# Mutating a minibinder against ubiquitin-fold modifier-conjugating enzyme 1

The starting design is an 82-residue helical minibinder that rests its second and third helices against ubiquitin-fold modifier-conjugating enzyme 1 from a flowering plant. Every structure and outcome here comes from computer prediction, and none from a laboratory measurement.

Target sequence: MEGWDPNTKSTLTRIPLLTTKAGPRDGAAWTQRLKEEYKSLIAYTQMNKSNDNDWFRISASNPEGTRWTGKCWYVHNLLKYEFDLQFDIPITYPATAPELELPEIDGKTQKMYRGGKICLTVHFKPLWAKNCPRFGIAHALCLGLAPWLAAEIPILVDSGAIKHKDDAATSAES

Starting binder: SLEEYNEELIRMAEDMIREVERRGGGAGPERDALENLAVLAQHARALIAASSGDEEEEEEDRELLDFIRNQMEDYFRDFLQQ

Modelled complex:
């Protein structure tokens, strides 16, 4: 796994793999795929809680399970930064990974496309394709979002491009 | 049973949403999250109904219901602390 650190590689091996190759238009197979998605998310969440790093909270926001919303957190210099997290399941899923969005910081880094869609390393898409259909939402968070936050949030905070809620409230004085 | 547990979660979500409405919290991220979890609980009903009933599927379904419960409790607690 070129391009990922040892902690990410170790975490990845502990997230349950998926088996059903189904997207949103595949009827009962999609229902089975969603069940597998929740299994992997639950395992990843439990692992994170046991490590005192419960860094995301997401759920499907429509009955079809194709719109996902929630929050993620990153700790930098002992302060916990919170971001809205959202994404759609693409029609070609799981061949195509979901494009994860952090709309609140749209335009604040070059590692982001329009609409707050995070820009992942060049290694991500080949790895995703090689492992289709075994990777799901939890794997996209583990391989994509977590390393992206670790690379970008410290830079954005240290440069002053984003501020913690407490600091932002204080700075709002005229 | 899993069906009984799922029905309990659906009722719990409905109660939490009514309490939010009673307290005048008809809008906000916690209210929205509780609605999304209620949708997930309804979705889980179909998934559980489709299960074959073997031990592995039953354990997976129970873990899903536990996840829903924990999420509802977290969001409701967040609302109460506002």
């Amino acid at each position: 796994m070129e391009g990922w650190d040892p902690n990410t590689k170790s975490t990845l091996t502990r997230i349950p793999l998926l088996t059903t190759k189904a997207g949103p238009r595949d009827g009962a197979a999609w229902t089975q795929r969603l069940k597998e998605e929740y299994k992997s998310l639950i395992a990843y969440t439990q692992m994170n809680k046991s490590n005192d790093n419960d860094w995301f909270r997401i759920s499907a926001s429509n009955p079809e399970g194709t719109r996902w919303t929630g929050k993620c957190w990153y700790v930098h210099n002992l302060l916990k930064y919170e971001f809205d997290l959202q994404f759609d399941i693409p029609i070609t899923y799981p061949a195509t990974a979901p494009e994860l969005e952090l709309p609140e910081i749209d335009g604040k880094t070059q590692k982001m496309y329009r609409g707050g869609k995070i820009c992942l390393t060049v290694h991500f898409k080949p790895l995703w394709a090689k492992n289709c259909p075994r990777f799901g939402i939890a794997h996209a968070l583990c391989l994509g979002l977590a390393p992206w936050l670790a690379a970008e949030i410290p830079i954005l905070v240290d440069s002053g491009a984003i501020k913690h809620k407490d600091d932002a409230a204080t700075s709002a004085e005229s | 049973s899993l069906e009984e547990y799922n029905e309990e979660l659906i009722r719990m979500a409905e109660d939490m949403i009514r309490e939010v409405e009673r307290r005048g919290g008809g809008a906000g991220p916690e209210r929205d999250a509780l609605e999304n979890l209620a949708v997930l609980a309804q979705h889980a009903r179909a998934l559980i109904a489709a299960s074959s009933g073997d031990e592995e599927e039953e354990e997976e379904d129970r873990e899903l219901l536990d996840f829903i419960r924990n999420q509802m409790e977290d969001y409701f607690r967040d609302f109460l602390q506002q």

The site spans a target helix, neighboring strands and a loop. Against the helix, binder Leu47 touches Thr31, while Leu40, Leu64 and Phe67 gather around Tyr38. Binder Ser51 and Asp61 engage target Lys35, and Glu60 pairs with Lys39.

Binder Asn36, Val39 and His43 meet the target loop from Ser61 to Pro63, and binder Gln71, Tyr75 and Asp78 surround Arg57 on a target strand. Each variant is made from, and compared with, the best design so far: the incumbent.

## S51E

If S51E is introduced, binding is predicted to weaken. Ser51 sits in a binder loop and hydrogen-bonds to target Lys35. Glutamate looks like a natural partner for lysine, but the variant cannot be placed reliably on the target. Perhaps the loop needs a small residue here. The starting design stays.

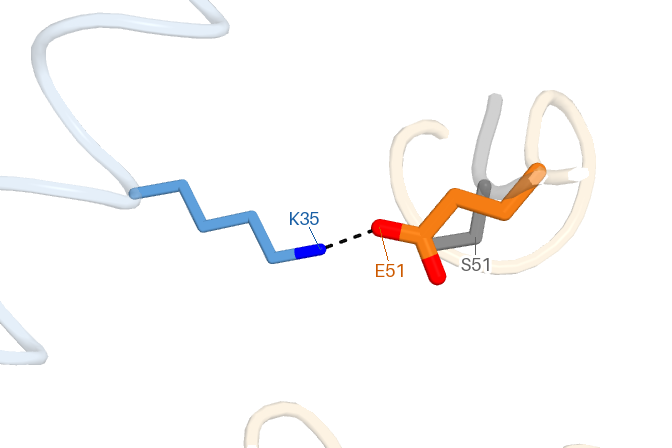
S51E beside target Lys35, with the old side chain in gray, the new one in orange and target residues in blue. Throughout, dashed lines are the polar contacts of just the one model drawn; the description keeps to bonds found in a majority of the models.

## D61P

The D61P variant loses a great deal of predicted binding strength. Asp61, in the binder's third helix, forms a salt bridge with target Lys35, and with proline there is no dependable model of the complex. Proline removes the charge and lacks the backbone hydrogen that a helix relies on, so either could be responsible. Asp61 is kept.

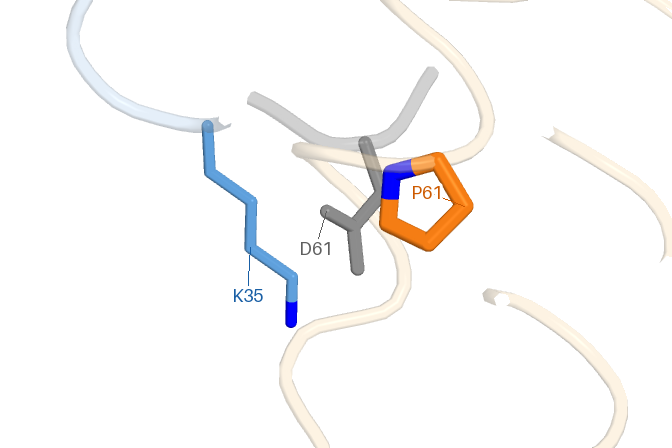
D61P with target Lys35.

## Q42Y

In the Q42Y variant, predicted recognition of the target is better. Neither glutamine nor tyrosine makes a consistent target contact from this spot in the second helix, so the contacts leave the gain unexplained. Q42Y becomes the incumbent.

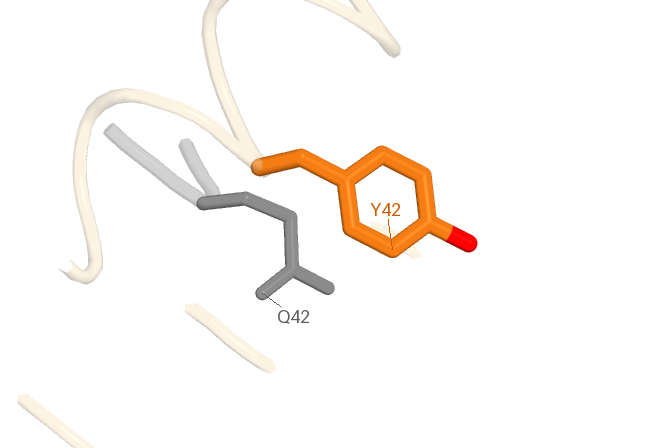
Q42Y, with no target residue near enough to draw.

## L47F

Adding L47F is expected to improve binding. In the incumbent, Leu47 of the second helix leans on target Lys35. Phenylalanine spreads across Thr31, Leu34, Lys35 and Tyr38, and adds a backbone hydrogen bond with Lys35. Its broad ring plausibly covers more of the target helix, including the lysine's nonpolar stem.

Elsewhere, binder Tyr42 now reaches Pro63, Leu64 meets Lys35 and Tyr75 hydrogen-bonds to Ser59. Binder Asn36 and Ser51 give up hydrogen bonds, and Leu40 leaves Tyr38. The incumbent is now Q42Y/L47F.

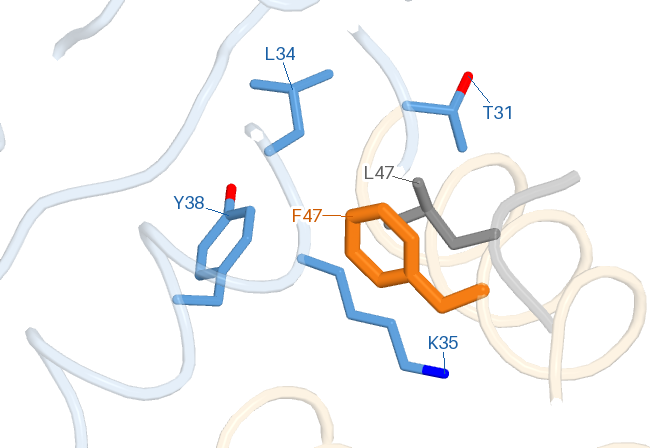
L47F with target Thr31, Leu34, Lys35 and Tyr38.

## Q71K

The interaction made by the Q71K variant is computed to be much weaker than the incumbent's. Gln71, in the third helix, lies against target Arg57 and hydrogen-bonds to the backbone of Ile58. Lysine does neither, and it brings a positive charge close to target Lys49. Repulsion and the missing hydrogen bond probably both hurt, so glutamine remains.

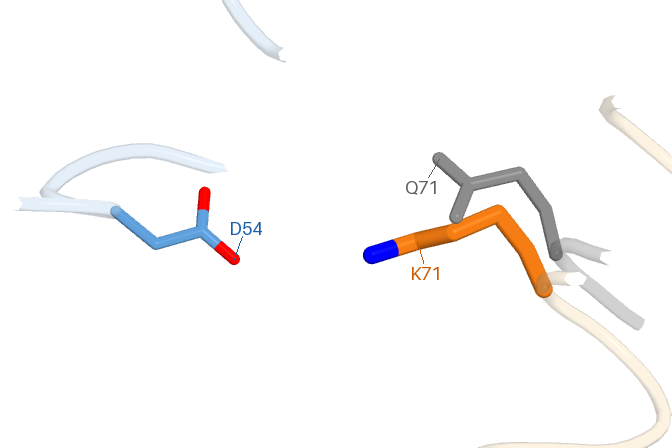
Q71K with target Asp54, the old binder laid onto the new pose.

## Y42R

With Y42R, modelled recognition is far poorer. The incumbent's Tyr42 rests on target Pro63, whereas arginine finds no lasting partner. Binder Val39 also loses its hold on target Ser61, Asn62 and Pro63. Aromatic rings sit well against proline, and a flexible, charged side chain may be unable to steady this edge of the interface. Tyr42 stays.

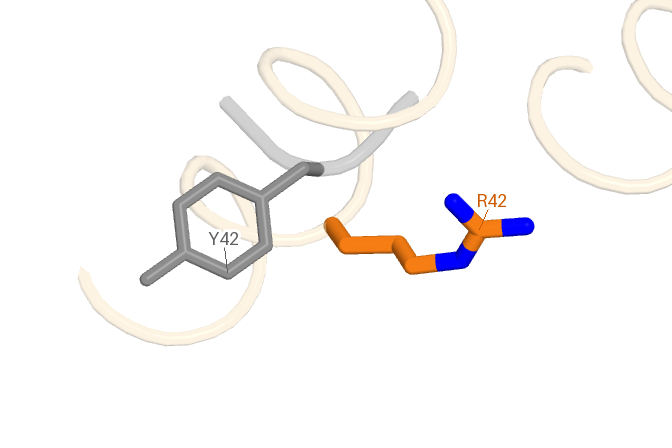
Y42R, the old binder laid onto the new pose, with no target residue near enough to draw.

## Y75S

If Y75S is introduced, predicted binding falls sharply. Tyr75 reaches from the third helix to hydrogen-bond with target Ser59, while serine only grazes Arg57. Binder Val39 and Tyr42 also come away from target Pro63. Serine keeps a hydroxyl group but apparently cannot deliver it far enough. The mutation is dropped.

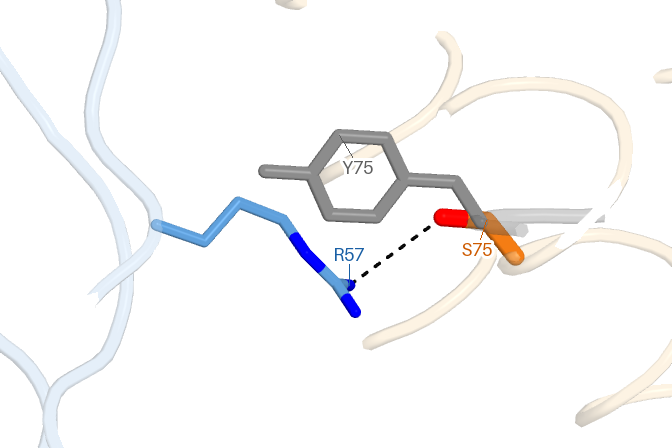
Y75S with target Arg57, the old binder laid onto the new pose.

## S51E, revisited

Made on Q42Y/L47F, the S51E variant loses much predicted strength. Ser51 now only brushes target Lys35, and glutamate forms no persistent contact. The hydrogen bonds from binder Phe47 to Lys35 and from Tyr75 to Ser59 disappear too. With so little direct contact to lose, serine may matter mainly for the shape of its loop. It is retained.

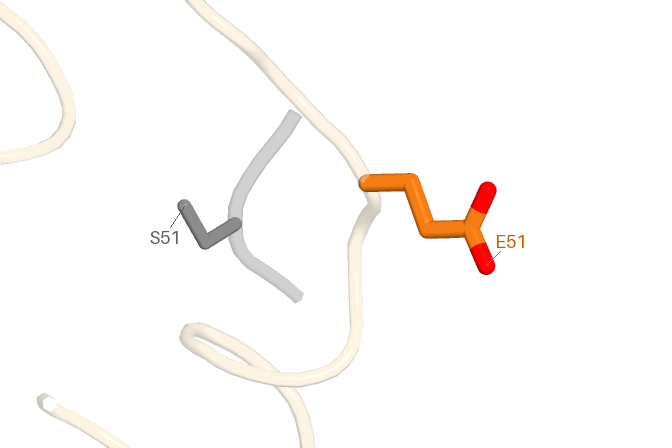
S51E, the old binder laid onto the new pose, with no target residue near enough to draw.

## F47Q

In the F47Q variant, recognition is predicted to be much worse. Phe47 covers the target helix from Thr31 to Tyr38, and with glutamine the binder's placement becomes uncertain. A neutral amide seems to lose the ring's coverage without supplying another way to hold on. The incumbent stands.

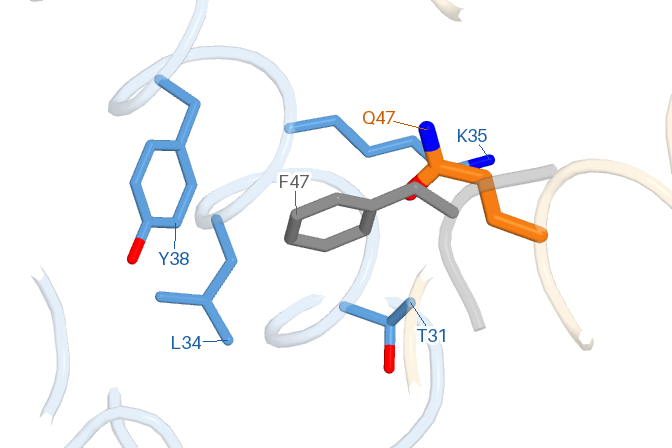
F47Q with target Thr31, Leu34, Lys35 and Tyr38.

## Y75N

Introducing Y75N is expected to weaken binding. Like serine, asparagine loses the hydrogen bond to target Ser59 and only skims Arg57. Binder Asn36 picks up contacts, but Val39 and Tyr42 again leave target Pro63. Both short polar replacements suggest that the tyrosine's length and ring matter, and Tyr75 stays.

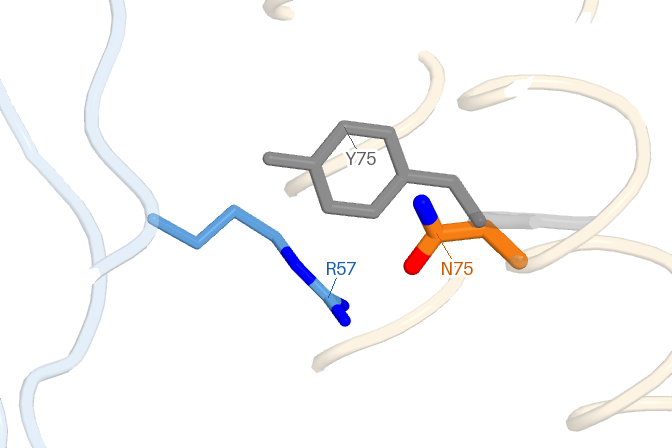
Y75N with target Arg57, the old binder laid onto the new pose.

## S51N

The S51N variant's predicted interaction is far weaker than the incumbent's. The serine's faint touch on target Lys35 gives way to no stable contact, and the binder shifts, taking Val39 and Tyr42 off target Pro63. Asparagine is neutral, so charge alone cannot account for the losses at this position. Size or loop geometry is a likelier cause. Ser51 remains.

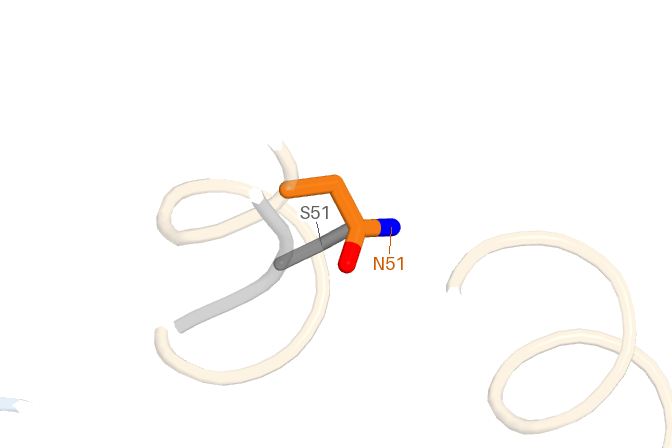
S51N, the old binder laid onto the new pose, with no target residue near enough to draw.

## N70S

With N70S, computed recognition is poorer. Neither residue keeps a regular contact with the target from this position in the third helix, so the interface offers no explanation. Asn70 is kept.

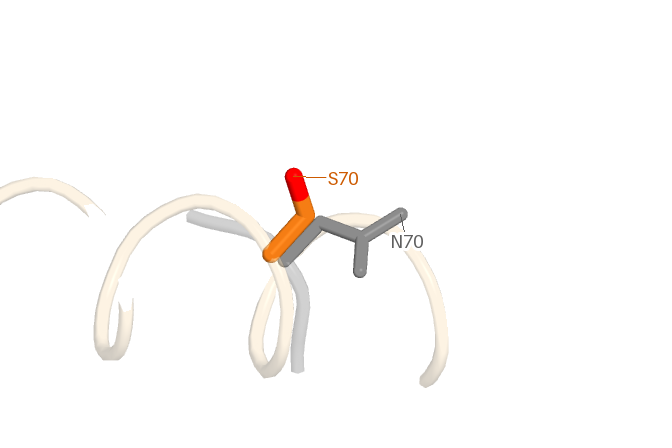
N70S, the old binder laid onto the new pose, with no target residue near enough to draw.

## F47D

If F47D is introduced, binding is predicted to stay about the same. The binder adopts a different pose, trading the ring's broad coverage for an aspartate that hydrogen-bonds to target Gln32 and forms a salt bridge with Lys35 while lying against it. That charge pairing, unavailable to glutamine, may make up for the missing ring. With no clear gain, the incumbent keeps Phe47.

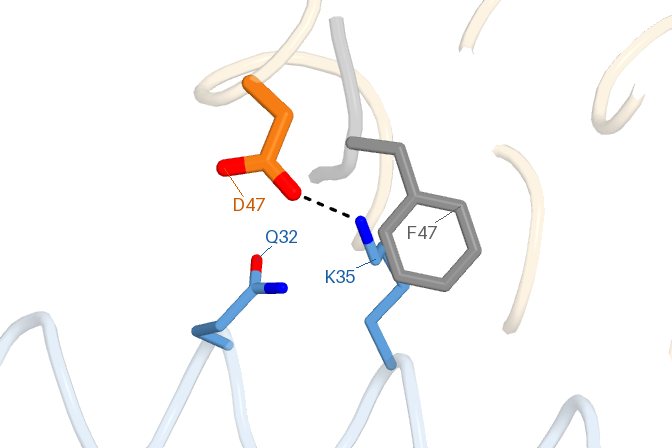
F47D with target Gln32 and Lys35, the old binder laid onto the new pose.

## N36H

The N36H variant gains predicted strength over the incumbent. Asn36, in the second helix, makes only glancing contact with target Ser61 and Thr69. Histidine settles against Ser61 and hydrogen-bonds to both the side chain and the backbone of Thr69, although binder Glu60 loses some packing against Lys39. The larger polar ring seems to span a gap that asparagine bridges unreliably. The incumbent becomes N36H/Q42Y/L47F.

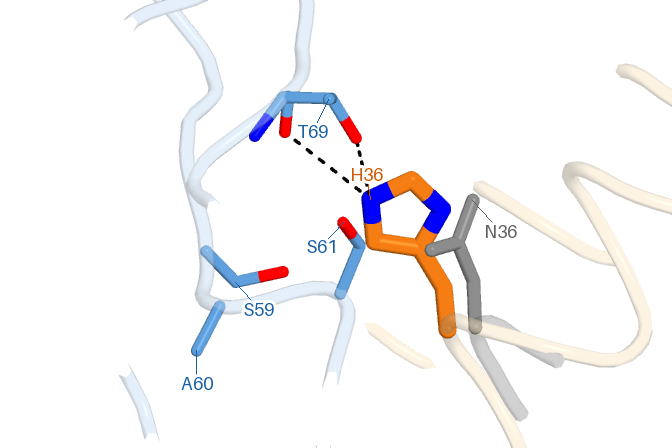
N36H with target Ser59, Ala60, Ser61 and Thr69.

## D74E

In the D74E variant, modelled recognition is far poorer. Asp74, in the third helix, lies against target Arg57. The longer glutamate instead forms a salt bridge with target Lys49, which also gains a hydrogen bond from binder Gln71. These new bonds do not explain the loss, though leaving Arg57 may contribute. Asp74 is retained.

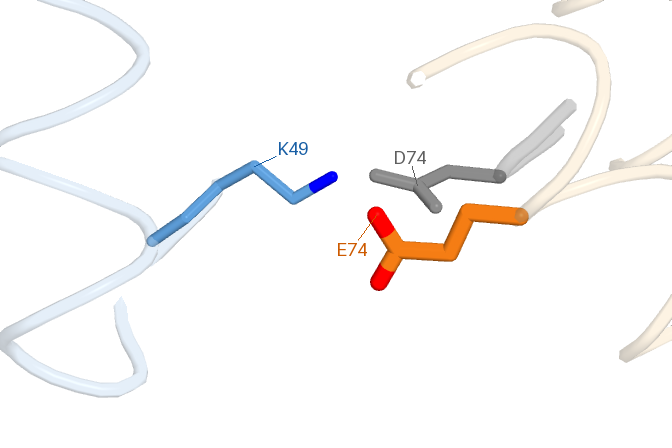
D74E with target Lys49, the old binder laid onto the new pose.

## The resulting design

The best design overall is N36H/Q42Y/L47F. Its interface is modelled with confidence, and its predicted binding is far better than that of the starting design.

Final binder: SLEEYNEELIRMAEDMIREVERRGGGAGPERDALEHLAVLAYHARAFIAASSGDEEEEEEDRELLDFIRNQMEDYFRDFLQQ

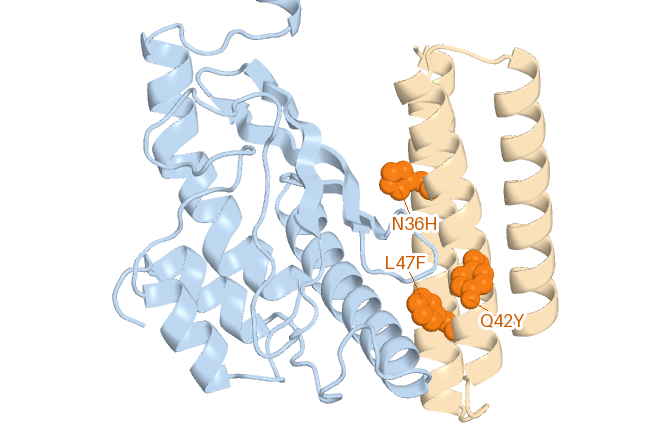
The whole final complex, with the target in pale blue, the binder in pale orange and side chains that differ from the start as orange spheres.

## What this target wants from a binder

Along the target helix, the predictions favor nonpolar coverage bordered by acids. Binder Phe47, Leu64 and Phe67 surround target Tyr38, while Glu57 and Asp61 pair with Lys35, and Glu60 with Lys39. Aspartate at binder position 47 is a comparable alternative, but in a different pose.

Around the target loop, they favor rings: binder Tyr42 joins Val39 and His43 at Pro63, and His36 rests on Ser61 while bonding to Thr69 of a nearby strand. Near target Arg57, they favor a neutral Gln71 that bonds to the Ile58 backbone, a short Asp74 and a Tyr75 long enough to reach Ser59, with Asp78 supplying a salt bridge.

In the binder, the predictions argue against arginine at 42, glutamine at 47, proline at 61, lysine at 71, glutamate at 74 and short polar residues at 75. They also favor leaving Ser51 and Asn70 as they are, even though these residues make little or no direct contact with the target.